A nanobody against a bacterial transposase

The target is a bacterial transposase, or possibly one domain of it: MLSFTGALKVYAAMEPQDMRKSFNGLAAVVQEHLGGDPYQGALYLFTNKRRNRLKILFWDGTGLWVAAKRLEQGCFSWPQPSRSGQKRLSLTPEALALLTDGVDLKGAKMRPWYERE

The starting binder is a 116-residue nanobody: EVKLVESGGGLVQPGGSLRLSCAASGSTSRMILMGWYRQTPGKQRDLVADITPGGNTIYGDSVKGRFTISRDNTKNTVYLQMNSLKPEDTAVYYCYGLSVEANSYWGQGTQVTVSS

The predicted pose of the binder on its target:
């Protein structure tokens, strides 16, 4: 069996988080709540109850990173769990790109992907 | 103000190679993810490859073993080495970037055509 050392994995946390949490707080959520290891280089995505804030936690080999965005209008289209009690959802890179590219504005359609009319 | 600028596309024979480059111009923001997606008419954009600053990668299934993504963090530049090209690799290739502000950016695309 071949292992892809350094393979990128992306996870969304299913439950909202307090967005005052940063590096250590979100790393603890990964370890204690999501059953993961924040130091393996996976991207972990978090939102709040309003879904108007996004934080992305990952380890790059030398440090933890937190990318953060607050929407001025609208909310992120957060994925739904596929099973009861699911704490995290694995995202494809395409799903990550759509989540970060598309914004669910009040009364608005999903932001067009290239070549949509 | 961040712009992604692709280069290196073109026409190549089956079995040939191309190297794509994408530079983030005018950017002071660090990118937490850079990569390449491709699109044929009437279809959604599909992953070709993504890479983190630490070198973690993911490839689309159809390109594994033939394409290699790399990045130069000091130049905010990502590269795609495309070997053993096939006609099904024909597409518009878009550079993708996700910043530390969680903003996504797309290049305008570069055409890659693999044909006799």
């Amino acid at each position: 069996m071949l292992s892809f050392t350094g393979a990128l994995k992306v996870y969304a946390a299913m439950e909202p988080q307090d967005m005052r949490k940063s590096f250590n707080g979100l790393a603890a959520v990964v370890q204690e709540h999501l059953g993961g290891d924040p130091y393996q280089g996976a991207l972990y995505l978090f939102t709040n109850k309003r879904r108007n804030r996004l934080k992305i936690l990952f380890w790059d080999g030398t440090g933890l990173w937190v990318a953060a965005k607050r929407l001025e209008q609208g909310c992120f289209s957060w994925p739904q769990p596929s099973r009861s009690g699911q704490k995290r959802l694995s995202l494809t890179p395409e799903a990550l790109a759509l989540l970060t590219d598309g914004v669910d504005l009040k009364g608005a359609k999903m932001r067009p992907w290239y070549e949509r009319e | 103000e961040v712009k992604l600028v692709e280069s290196g596309g073109g026409l190549v024979q089956p079995g040939g190679s191309l190297r794509l480059s994408c530079a983030a111009s005018g950017s002071t923001s660090r990118m937490i993810l850079m990569g390449w997606y491709r699109q044929t008419p009437g279809k959604q954009r599909d992953l070709v490859a993504d890479i983190t600053p630490g070198g973690n990668t993911i490839y689309g299934d159809s390109v594994k073993g033939r394409f290699t993504i790399s990045r130069d963090n000091t130049k905010n530049t990502v590269y795609l080495q495309m070997n053993s090209l096939k006609p099904e690799d024909t597409a518009v290739y878009y550079c993708y970037g996700l910043s530390v502000e969680a903003n996504s950016y797309w290049g305008q695309g570069t055409q890659v055509t693999v044909s006799s």

The site on the target combines a strand surface (L54, I56, F58 and W65 through K69), a helix running from P93 to D101, and loops around L8, G41 and D60. The nanobody's CDR1 lies on the strands, CDR2 runs alongside L8, CDR3 reaches both strands and helix, and framework residues also meet the helix. Numbering is sequential along each chain, with no antibody scheme applied.

All structures and binding outcomes here come from computation, not measurement. Each step makes one or two mutations in the template, meaning the best binder so far, and is judged against it.

We begin with I32Y in CDR1, where the isoleucine rests on the target's I56, F58 and W65. The predicted outcome is a large loss of engagement, and the template stays. No reliable binding geometry emerges, so we can only infer that this hydrophobic patch has trouble accommodating a long ring with a polar tip.

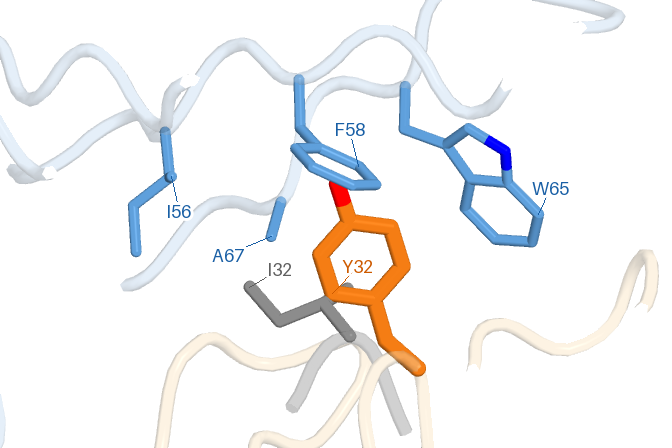
I32Y beside the target's I56, F58, W65 and A67, with the old side chain gray, the new one orange and target residues blue. Dashes in these pictures mark polar contacts in a single prediction; the text follows the consensus of the predictions, so the two can differ.

Next is T52N+L98N. The threonine, in CDR2, touches the target's L8, and the leucine, in CDR3, touches its T100. Carrying this pair, the modelled complex appears far less stable, and both are dropped. The binder cannot be placed with confidence. Polar amides may be poor substitutes at these packing contacts, but either mutation could be responsible.

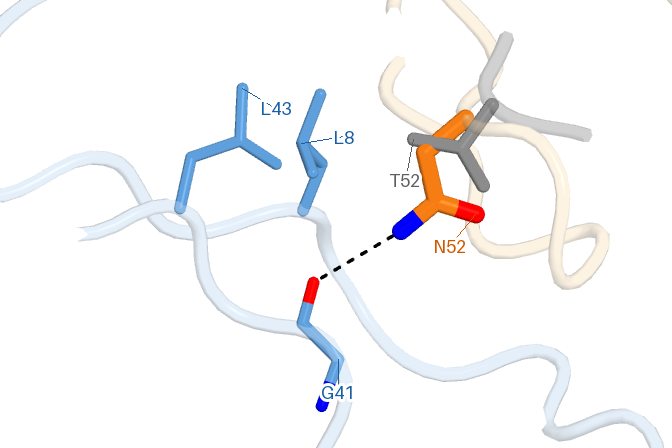
T52N with the target's L8, G41 and L43.

D50E lengthens a CDR2 side chain that only grazes the target's L8 and P93. Predicted affinity stays about where it was, so the template keeps aspartate. Glutamate is just as marginal, probably because the extra methylene brings it no charged partner. A new contact between the binder's L33 and the target's L43 brings no evident benefit.

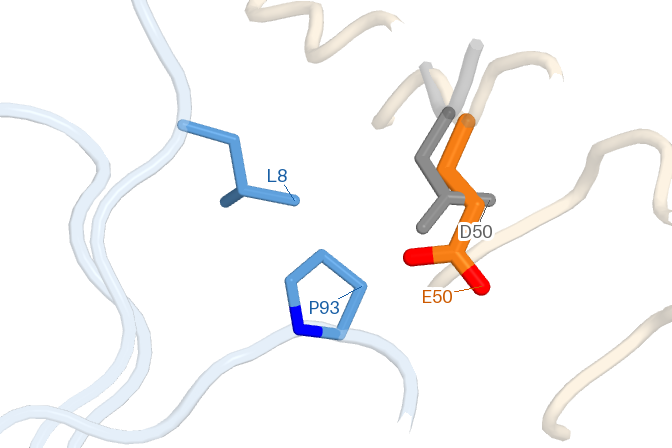
D50E with the target's L8 and P93.

In G54L+A102V, the CDR2 glycine scarcely reaches the target's D60, while the CDR3 alanine leans on its K69. The prediction is favorable, and this becomes the template. The new leucine lies against the target's W59 and D60. The valine nestles among the target's I56, A67, A68, K69 and T100, with a backbone hydrogen bond to K69. Filling that recess between strands and helix is an attractive explanation, though this step cannot divide the credit.

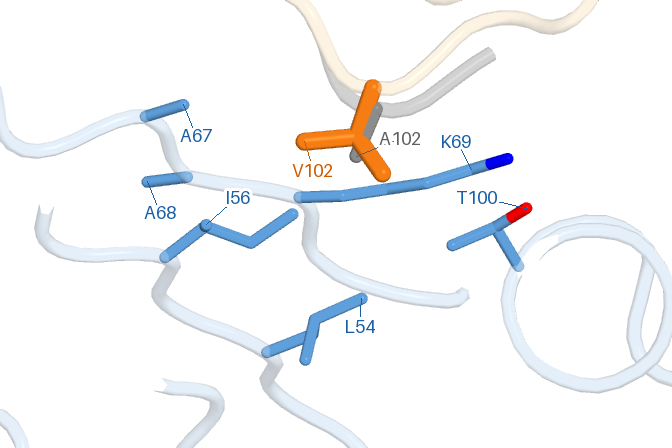
A102V among the target's L54, I56, A67, A68, K69 and T100.

T57Y alters a CDR2 residue whose backbone hydrogen-bonds to that of the target's L8. The computed effect on binding is neutral, and threonine stays. Tyrosine keeps that bond and adds a backbone pairing with the target's G6. Such bonds need no particular side chain, which probably explains the tolerance.

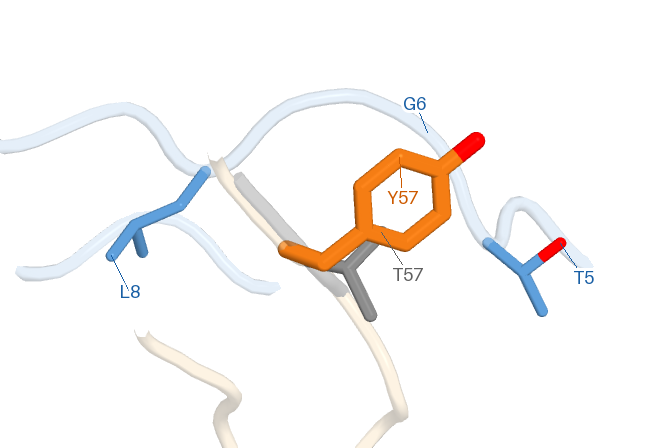
T57Y with the target's T5, G6 and L8.

V102S replaces the valine seated between the target's I56, A67 to K69, and T100. The variant is predicted to bind worse, so valine remains. Serine touches only K69 and loses the backbone hydrogen bond. This isolates position 102 and suggests that the recess wants a nonpolar side chain large enough to span it.

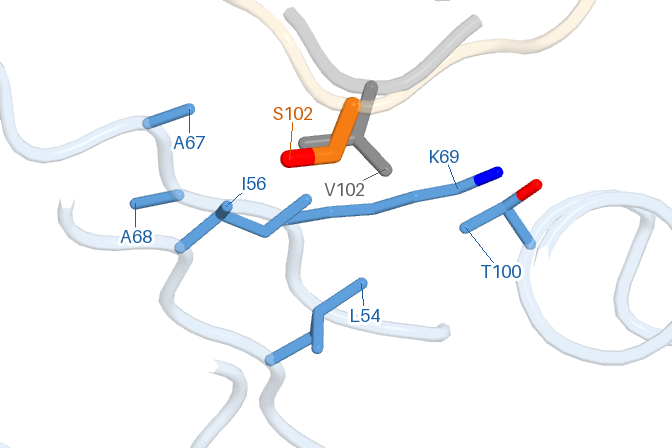
V102S with the target's L54, I56, A67, A68, K69 and T100.

T57K returns to the threonine that pairs with the backbone of the target's L8. The predicted outcome is essentially no change, and the template stands. Like tyrosine, lysine makes backbone bonds to the target's G6 and L8, reinforcing the idea that the main chain does the work here.

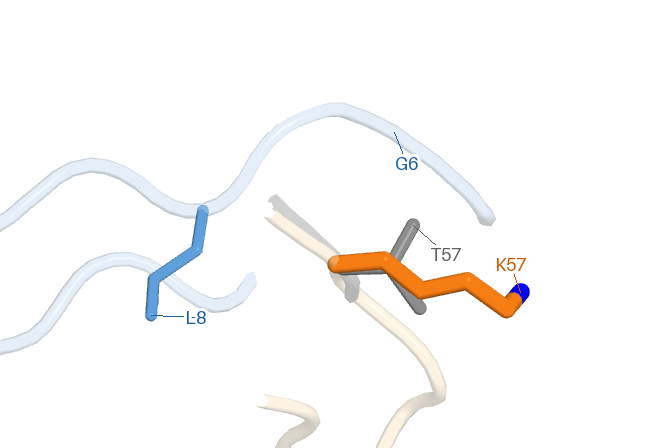
T57K with the target's G6 and L8.

N103D puts a negative charge on a CDR3 residue that, in this template, only brushes the target's K69. Carrying it, the modelled complex appears about as stable as before, and it is not kept. The aspartate does form a salt bridge with K69. Perhaps the attraction merely repays the cost of stripping water from the two charges.

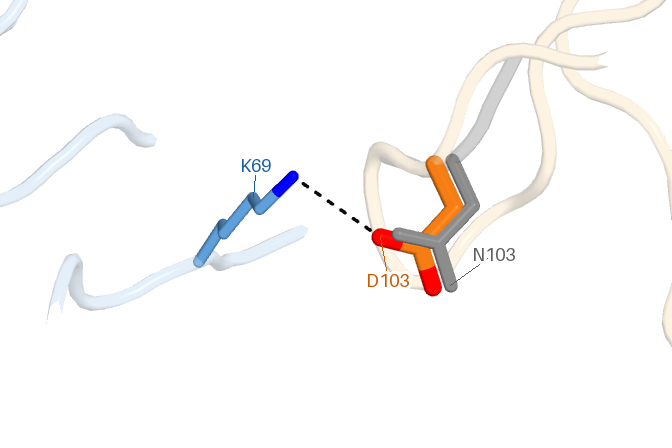
N103D with the target's K69.

N56I changes a CDR2 asparagine that lies against the target's G6, L8 and G41 and hydrogen-bonds to the backbone of Q40 and G41. Predicted affinity improves, and the mutation joins the template. Isoleucine gives up those hydrogen bonds and sits against the target's F4, L8 and G41. Burying a hydrocarbon beside phenylalanine and leucine is probably worth more than polar bonds that water can also supply. The binder's Y37 also recovers a hydrogen bond to the target's P93 backbone, but that bond comes and goes with unrelated mutations.

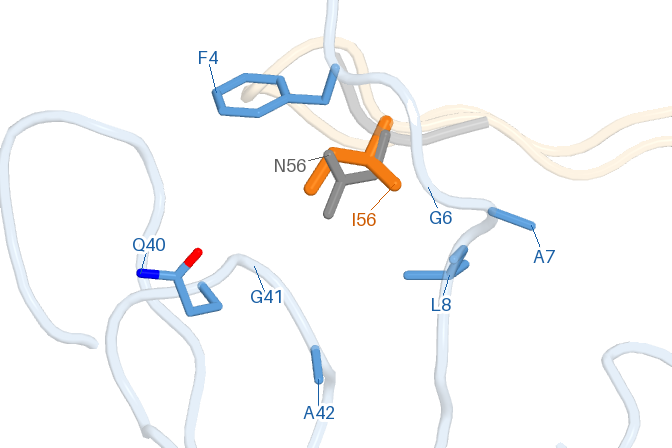
N56I among the target's F4, G6, A7, L8, Q40, G41 and A42.

S104Y replaces a CDR3 serine that hydrogen-bonds to the target's D101. The prediction is strongly unfavorable, and serine stays. Tyrosine instead lies on the target's A97 and bonds to its backbone, while the binder's Y37 and L47 lose their hydrogen bonds to P93 and E94. The ring may be too bulky, disturbing how the framework meets the helix.

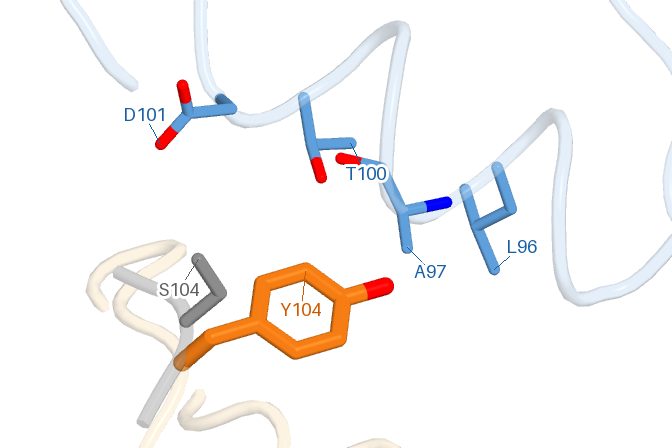
S104Y with the target's L96, A97, T100 and D101.

In I32Y+V100W, the isoleucine currently touches the target's L43 and F58, and the CDR3 valine rests on its W65. The computed effect on binding is severely detrimental, and neither is kept. There is no dependable model of the complex. Since I32Y alone was similarly damaging earlier, we learn little about the tryptophan.

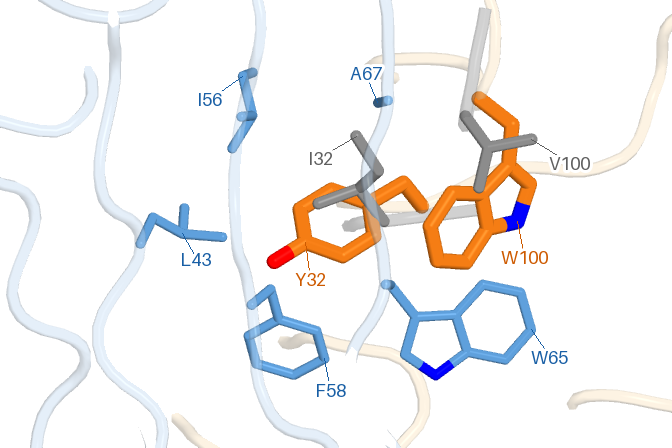
I32Y+V100W with the target's L43, I56, F58, W65 and A67.

P53I+L54G changes two CDR2 neighbors: the proline touches the target's D60, and the leucine its F4 and D60. The variant is predicted to bind better and becomes the template. The new isoleucine lies on the target's F58 and W65, while the restored glycine makes little contact. The binder's I32 regains W65 and its V100 pairs with the backbone of the target's A68, although its R30 loses a salt bridge to D60. Better coverage of the aromatic patch is a plausible cause, possibly helped by a more flexible loop, but the mutations are not separated. Leucine at binder position 54 is evidently dispensable in this setting.

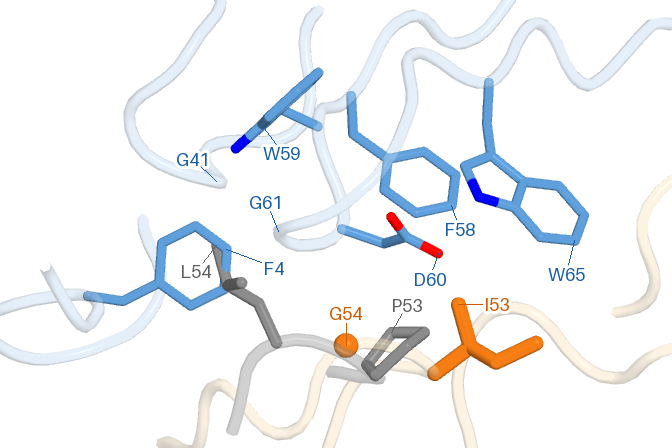
P53I+L54G with the target's F4, G41, F58, W59, D60, G61 and W65.

I56V trims the binder's isoleucine where it meets the target's F4, L8 and G41. The predicted outcome is no real change, and isoleucine stays. Valine loses G41 but keeps F4 and L8, suggesting that those two hydrophobic contacts are the ones that count.

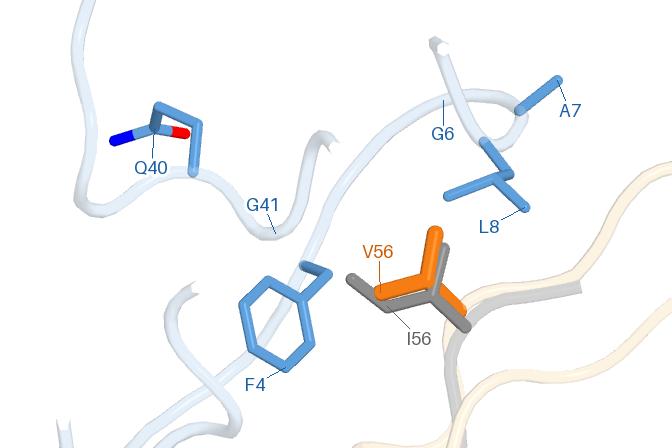
I56V with the target's F4, G6, A7, L8, Q40 and G41.

R30K+L98G alters the CDR1 arginine lying on the target's W65 and the leucine against its T100. Carrying both, the modelled complex appears much less stable, and the template is unchanged. The binder's position is too uncertain to read contacts from. Both heavily penalized pairs that remove L98 hint that its bulk matters, though it is never mutated alone.

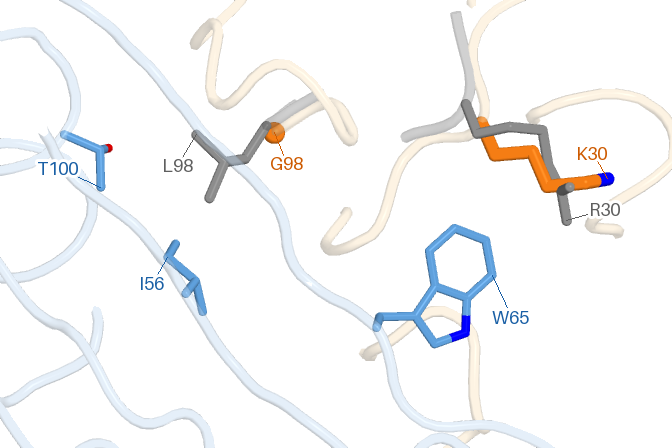
R30K+L98G with the target's I56, W65 and T100.

V102S is now tried in the current template, where the valine touches the target's L54 as well as I56, A67 to K69, and T100. Predicted affinity weakens, so valine is retained. Serine again keeps only a contact with K69, which suggests that the recess needs filling even after the changes to CDR2.

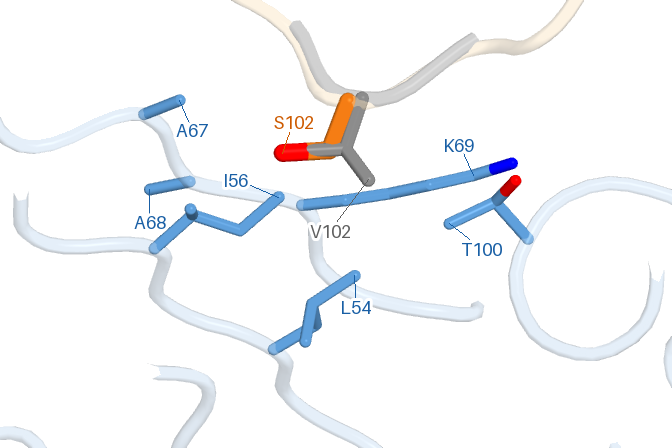
V102S in the current template, with the target's L54, I56, A67, A68, K69 and T100.

In G54A+Y96N, the glycine hardly meets the target's F4 and D60, whereas the CDR3 tyrosine lies on its A97 and hydrogen-bonds to T100. The prediction shows little effect, and the pair is not adopted. Alanine makes contact with F4 and D60, and asparagine has no persistent partner. Either both positions are forgiving or a gain offsets a loss.

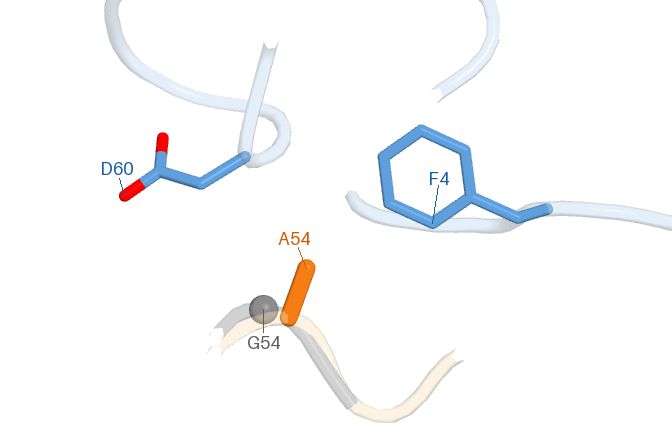
G54A with the target's F4 and D60.

I32F+Y96V replaces the isoleucine on the target's F58 and W65, together with that same tyrosine at A97 and T100. The computed effect is strongly detrimental, and both are discarded. Phenylalanine leaves the two aromatics for the target's L43, I56 and A67, and valine finds no lasting contact. Because losing Y96 was tolerated in the previous pair, suspicion falls on position 32, though this does not prove it.

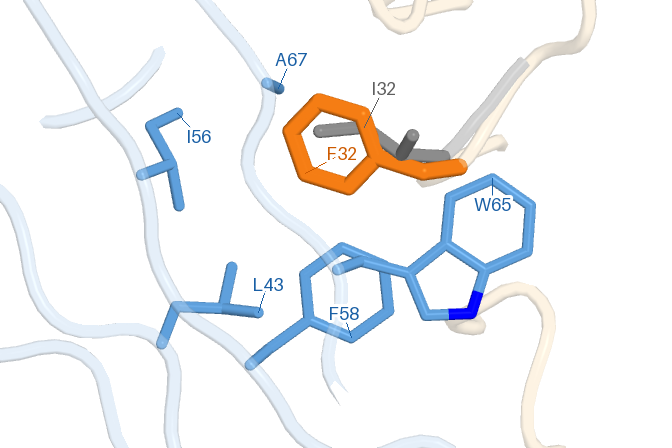
I32F with the target's L43, I56, F58, W65 and A67.

I32L+S104H changes the isoleucine on the target's F58 and W65 and the serine bonded to its D101. The variant is predicted to bind far worse, and the template stands. Leucine touches the target's I56 and F58 but misses W65. Histidine lies along the target's A97, T100 and D101, with its hydrogen bond going to T100. Meanwhile the binder's L98, V100 and N103 lose interactions with T100, A68 and K69, respectively. A ring at 104 may be unseating CDR3, but the leucine could contribute too.

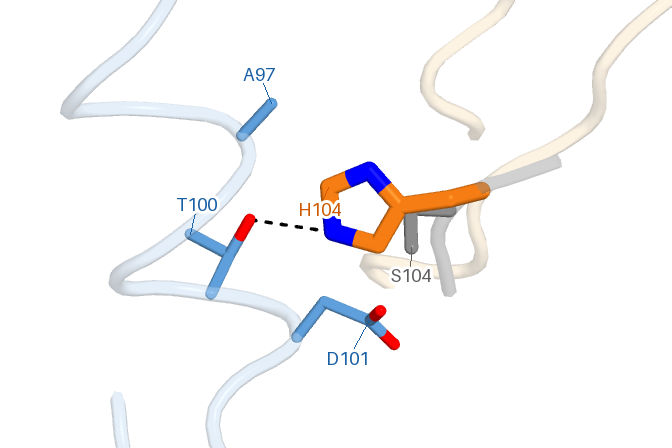
S104H with the target's A97, T100 and D101.

The best design overall carries P53I+N56I+A102V. It is predicted to bind far better than the starting nanobody, with a confidently modelled interface: EVKLVESGGGLVQPGGSLRLSCAASGSTSRMILMGWYRQTPGKQRDLVADITIGGITIYGDSVKGRFTISRDNTKNTVYLQMNSLKPEDTAVYYCYGLSVEVNSYWGQGTQVTVSS

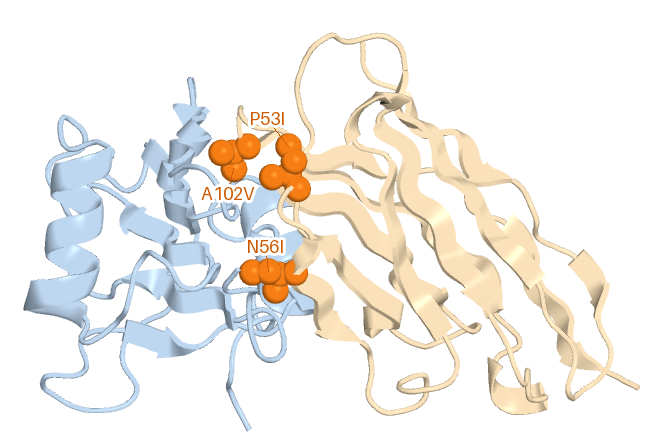
The whole final complex, with the target pale blue, the binder pale orange and side chains that differ from the start as orange spheres.

For this target, the predictions favor branched aliphatic side chains on three hydrophobic patches. Binder position 102 does best with valine in the recess beside the target's I56, A67 and T100. Position 56 takes isoleucine or valine against the target's F4 and L8. Isoleucines at 32 and 53 cover the target's F58 and W65, with the one at 53 tested only alongside glycine at 54. Along the helix, the predictions favor a small hydrogen-bonding serine at 104, facing the target's D101, and more tentatively leucine at 98.

Binder position 57 acts through its backbone and tolerates very different side chains, while a longer acid at 50 or a salt bridge from 103 brings no predicted gain. The things to avoid are serine at 102, bulky rings at 104 and aromatics at 32, where every variant lacking the isoleucine is predicted to bind far worse.